# Substitutions in a nanobody against a Lysobacter TetR family regulator

The target was a TetR family transcriptional regulator from Lysobacter.

Target sequence: MDAKDAFQEGQLTAMQWALLALIEASPSRDSICATALRGVAAHDERYRQSDHSPAVREEFLKGLHTVADLLFAPRGNT

Starting nanobody, numbered sequentially along the chain: QVQLQESGGGLVQAGGSLRLSCAASGITFSMKALAWYRQTPGKQRERIAIIANNDIVYYVDSVKGRFTISRDDAKNTMYLQMNSLIPEDTAVYYCNLIRTDSGVLEQFWGRGTQVTVSS

Modelled complex:
């Protein structure tokens, strides 16, 4: 990992900490996460249908779902 | 077949410590979010800790400062270190893996391990 990659990783890490804190404090968490997951799913579909190389598509989708998996984990099971 | 298996539960006196482990087969923890949930009889299962693939963590207030979630992706294992246990921590503890890459949110569960904290 070079220094430029580390800078970007630091920015993304700080954003993920802030988003997680905000989402977990919200009484509207379920509706926020449902809306966000729909947006994530739409981007996933667009990228799968794109003319990018398979390697580029795979890396984009990994990044997309890494954050989604963290932020959208339910508080409780019904 | 995805299988998650918790271990390390048991009976412990208040103030004591336990370490729970969760091992997986049929799926790797790498790049996934992992969580611990717990359930007491008559209540809904609740998420008490979550860990991202880059080790960002969140804890509910009732366990913050006493419990530590961690992961060892090389061993395909997640842990929950539980310190300063109180009787209110008595519950079945569940390992959970979260995946959204099928276009919907999926959760995979272990069978659970009982933790009993005596006063």

All structures here were computed rather than measured, so every effect on binding is a prediction.

1. The first design carried M31N/T100Q/L105M. Nanobody M31 had grazed target T66 and D69, while L105 lay against target F72 and P74. T100, in CDR3, had hydrogen-bonded to target H65 and D69 and nestled against L37, A68 and D69. Predicted binding was much weaker, with no reliable placement of the nanobody. Glutamine may have been too long for the threonine's niche, but the three effects could not be separated.

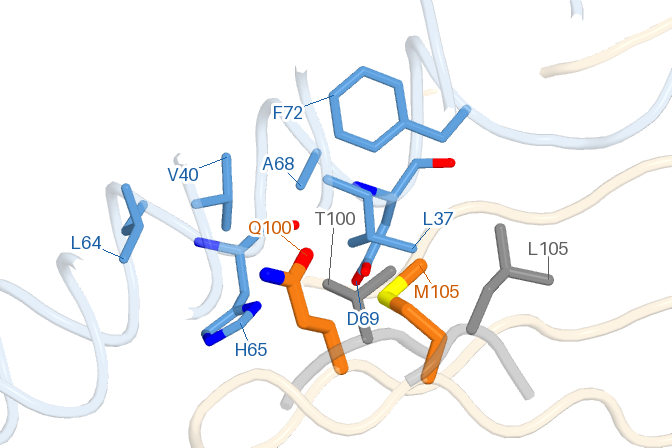
T100Q and L105M on the earlier pose near target H65, D69 and F72, with old side chains gray, new ones orange and target residues blue. The close-ups each come from a single predicted structure, whose polar contacts are dashed; the text follows the consensus of the predictions, so the two can differ.

2. I50D changed a CDR2 residue of the starting nanobody that rested on target L70. It was predicted to weaken binding severely. No dependable pose emerged, probably because a carboxylate is costly to bury against leucine.

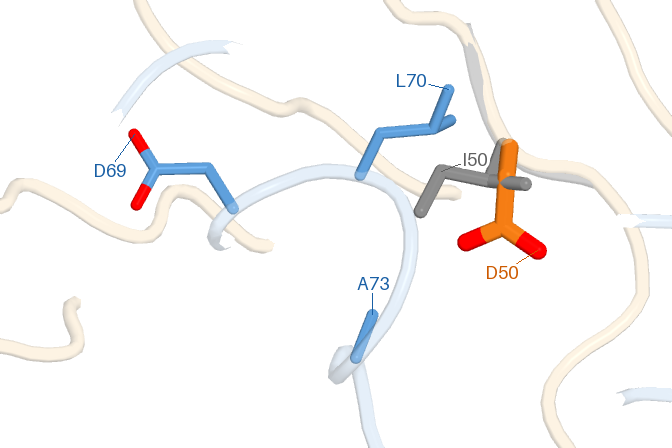
I50D overlaid on the earlier pose, with target D69, L70 and A73.

3. N54E replaced the CDR2 asparagine that hydrogen-bonded to target Q16. Modelled binding weakened sharply, and the docking became uncertain. The longer, charged glutamate may have been unable to keep that bond's geometry.

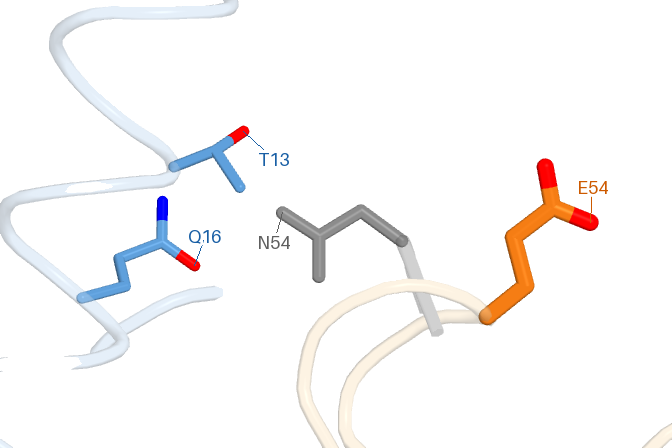
N54E overlaid on the earlier pose, with target T13 and Q16.

4. I56P altered the CDR2 isoleucine seated among target T13, Q16, W17 and L70. The prediction was far weaker binding, without a settled pose. Proline probably filled this site poorly and may also have distorted the backbone.

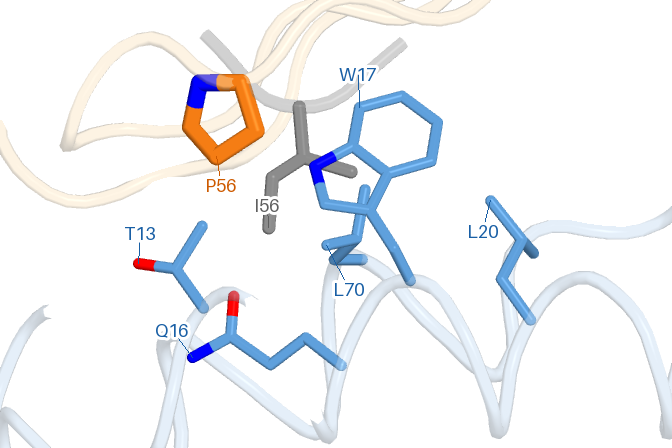
I56P among target T13, Q16, W17 and L70.

5. A33H/I56Y/T100I changed the same isoleucine, the threonine bonded to target H65 and D69, and A33 in CDR1, which sat against target D69. Together they were predicted to weaken binding greatly. The complex had no trustworthy arrangement. Crowding by three larger side chains was plausible, though none could be singled out from this design.

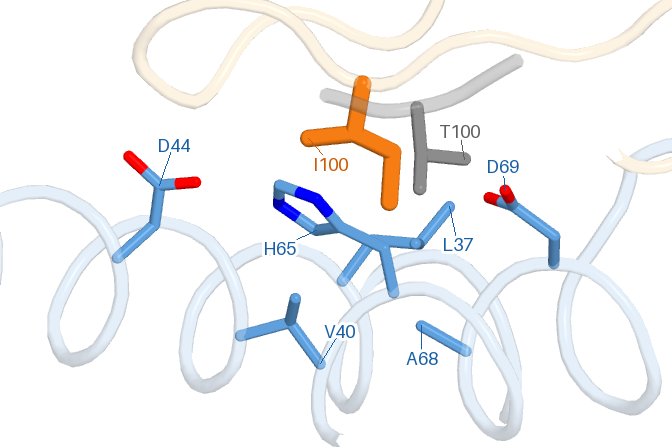
T100I from the triple substitution, near target L37, H65, A68 and D69.

6. T100I was next made alone, at the nanobody's contact with target L37, H65, A68 and D69. This was enough to weaken predicted binding drastically and leave the pose unresolved. Isoleucine keeps threonine's branching but adds bulk and lacks the hydroxyl, suggesting that the site needed a small hydrogen-bonding residue.

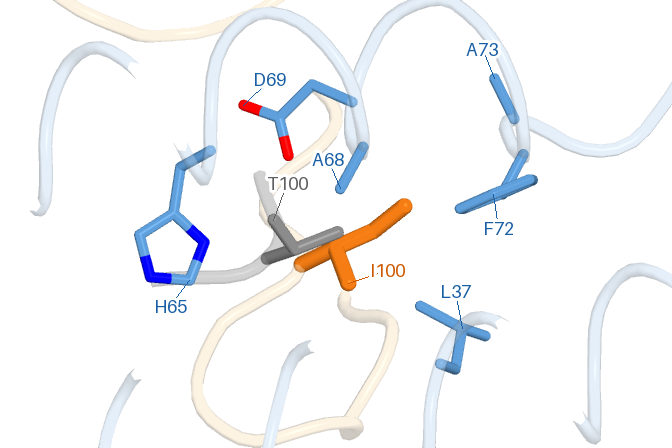
T100I alone, near target L37, H65, A68 and D69.

7. I56S put a small polar residue where the nanobody's isoleucine had met target T13, Q16, W17 and L70. Binding was predicted to weaken, and again no convincing pose was found. Both serine and proline probably gave up hydrophobic packing, with serine's smaller penalty perhaps reflecting a less constrained backbone.

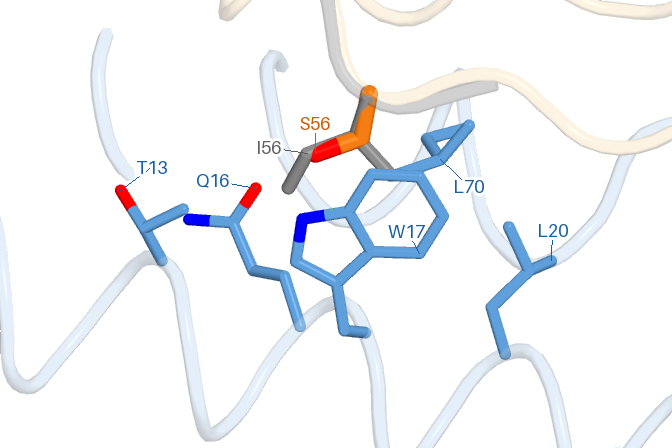
I56S overlaid on the earlier pose, with target T13, Q16, W17 and L70.

8. D101L replaced a CDR3 aspartate that leaned on target H65. It was predicted to strengthen binding, and this variant succeeded the start as the working design. The leucine only brushed H65. Nanobody M31 gained packing with target T66, T100 traded a hydrogen bond to target H65 for packing and left target L37, and L105 came off target P74. With so little contact from leucine, the benefit may have come from removing a negative charge near target D44.

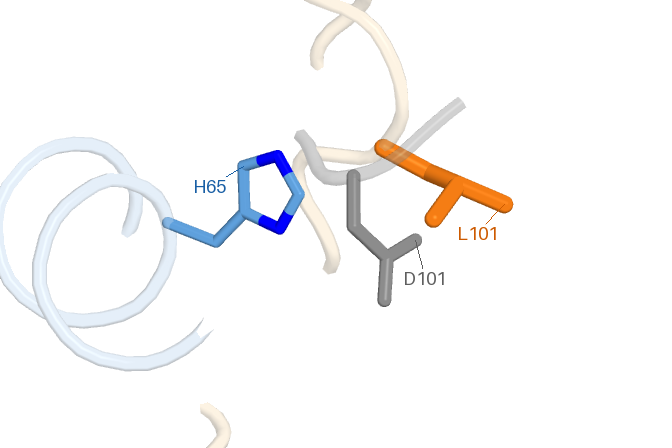
D101L beside target H65.

9. S102R changed the next CDR3 residue, which made a backbone hydrogen bond with target D44. Predicted binding strengthened, so the working design now carried D101L/S102R. Arginine kept that bond and lay against target R48. The added packing apparently outweighed the cost of bringing two positive charges together.

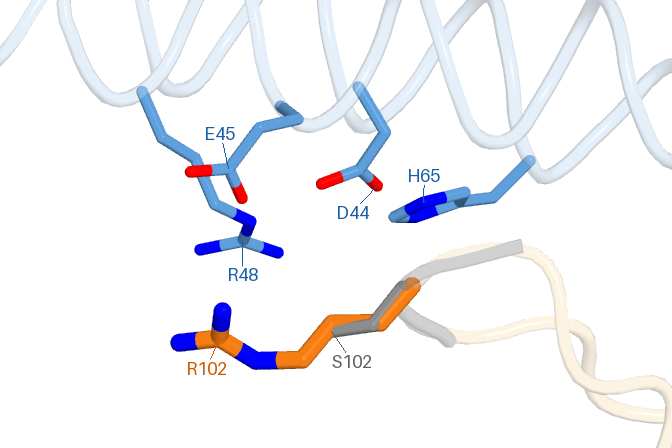
S102R with target D44, E45, R48 and H65.

10. N53I replaced the CDR2 asparagine lying against target T66. The result was a large predicted weakening, with no well-defined complex. A branched, nonpolar side chain may have suited neither the loop nor the partly polar threonine opposite.

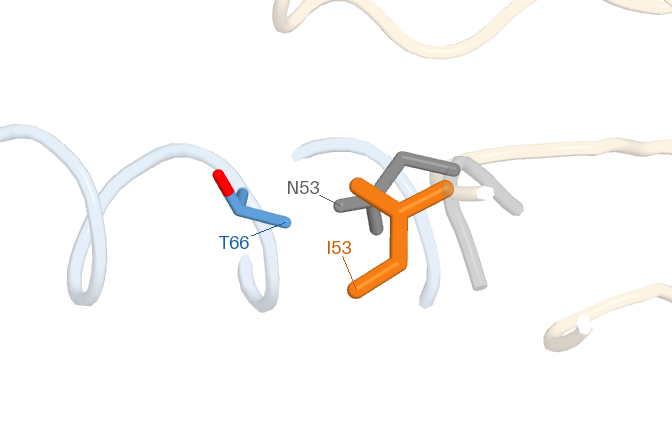
N53I beside target T66.

11. Y58D/L101Y/R102L spanned two loops. Nanobody Y58 had covered target L20 and E24, L101 had skimmed target R48 and H65, and R102 had engaged target D44 and R48. Binding was predicted to be much weaker. D58 retained only L20, Y101 had no stable partner, and L102 kept R48 but lost the bond to D44. New packing of nanobody M31 on target K62 and L105 on target A73 did not compensate. An acid near target E24 was a plausible cause, though it was not tested alone.

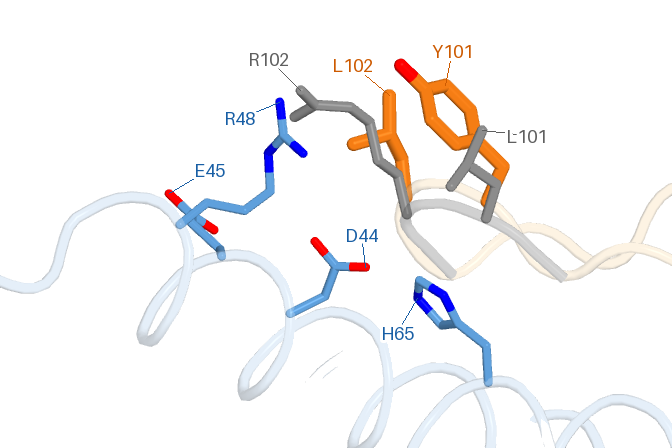
R102L and L101Y with target D44, E45, R48 and H65.

12. L101V shortened the CDR3 leucine that lightly touched target R48 and H65. Predicted binding was essentially unchanged, and the working design kept leucine. Valine made the same glancing contacts, while nanobody M31 picked up target K62. This fitted the idea that losing aspartate mattered more than leucine's particular shape.

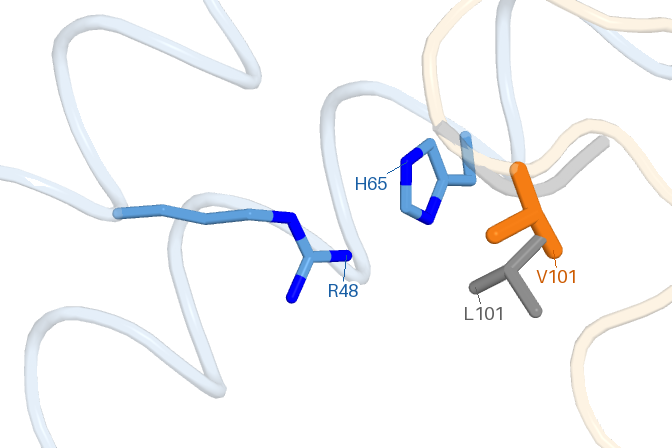
L101V with target R48 and H65.

13. N53D exchanged amide for carboxylate at the nanobody's contact with target T66. It greatly weakened binding in the prediction, leaving the orientation in doubt. Since both isoleucine and the similarly shaped aspartate fared badly, the position probably depended on asparagine's neutral, hydrogen-donating amide.

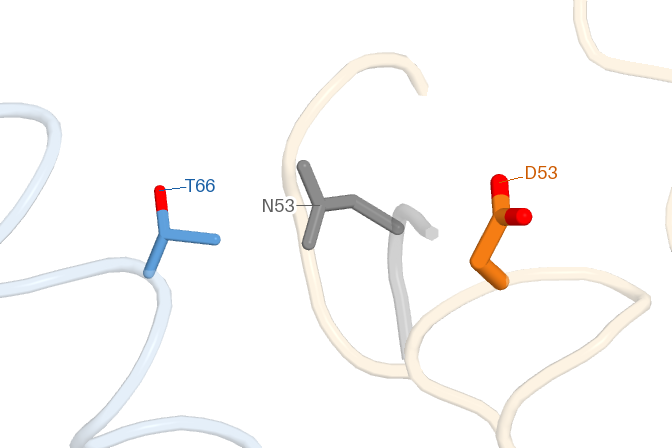
N53D overlaid on the earlier pose, beside target T66.

14. V57E introduced a charge at a CDR2 residue in marginal contact with target W17 and L20. Modelled binding stayed about level, and the substitution was not carried forward. Glutamate still grazed W17, and its charge could presumably remain in solvent.

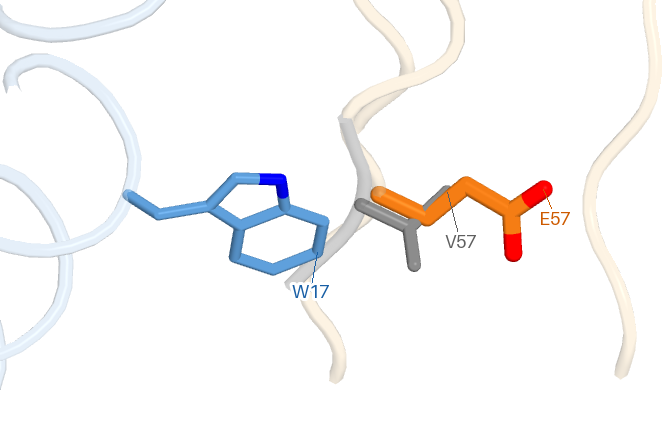
V57E beside target W17.

15. Q107Y enlarged the CDR3 residue resting on target P74. A steep weakening of binding was predicted. Tyrosine still met P74 and nanobody L105 gained target L37, but nanobody R102 lost its backbone hydrogen bond with target D44. The ring may have shifted the loop, although these contacts hardly explained so large an effect.

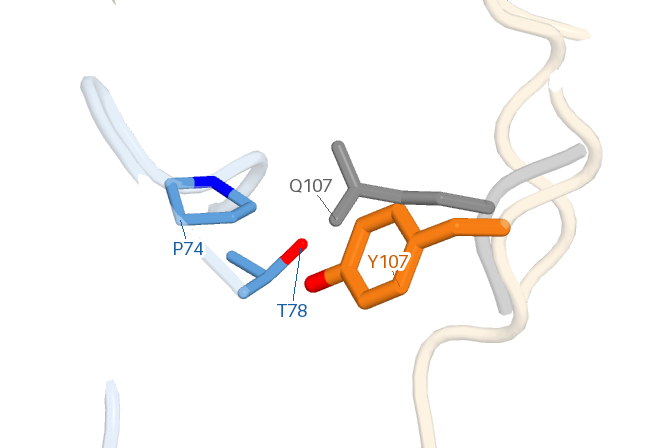
Q107Y with target P74 and T78.

16. A52G/L101V/L105S trimmed three nanobody side chains. A52 had sat against target L70, L101 had brushed target R48 and H65, and L105 had rested on target F72. The combination was predicted to strengthen binding and became the working design. G52 scarcely reached L70, V101 skimmed target D44, R48 and H65, and S105 settled against target P74. In the nanobody framework, R47 moved its hydrogen bond from the backbone of target A73 to that of P74 and no longer sat close to the like charge of target R75, while R45 lost a backbone bond to target N77. Because L101V alone had been neutral, the gain probably involved A52G, L105S or the combination, perhaps through a slight reseating of the nanobody.

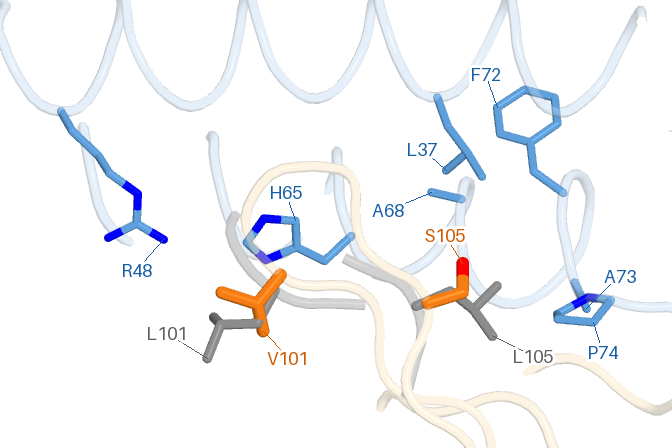
L105S and L101V with target R48, H65, F72 and P74.

The best design overall carried A52G/D101V/S102R/L105S. It was predicted to bind far more strongly than the start, with moderate confidence in the modelled interface.

Final sequence: QVQLQESGGGLVQAGGSLRLSCAASGITFSMKALAWYRQTPGKQRERIAIIGNNDIVYYVDSVKGRFTISRDDAKNTMYLQMNSLIPEDTAVYYCNLIRTVRGVSEQFWGRGTQVTVSS

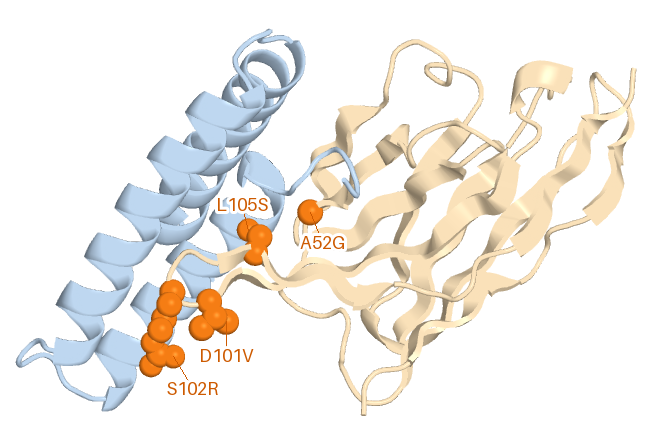
The final complex, with the target pale blue, the nanobody pale orange and side chains that differ from the start as orange spheres.

Against this target, the predictions favored hydrophobic CDR2 side chains on the helical surface: I50 on target L70, and I56 among target T13, Q16, W17 and L70. They also favored compact, neutral polar residues, namely nanobody N53 by target T66, N54 near target Q16, and T100 bonded to target H65 and D69. Nanobody Y58 on target L20 and E24, the salt bridge from nanobody R47 to E24, and framework contacts along target P74 to N77 also carried the modelled interface, though none was tested alone.

In CDR3, the predictions preferred leucine or valine to aspartate at 101, arginine to serine at 102, and glutamine to tyrosine at 107. Small residues at nanobody 52 and 105 were favored only as part of a combination. The changes to avoid, as modelled, were acids at nanobody 50, 53 or 54, isoleucine at 53 or 100, and proline or serine at 56.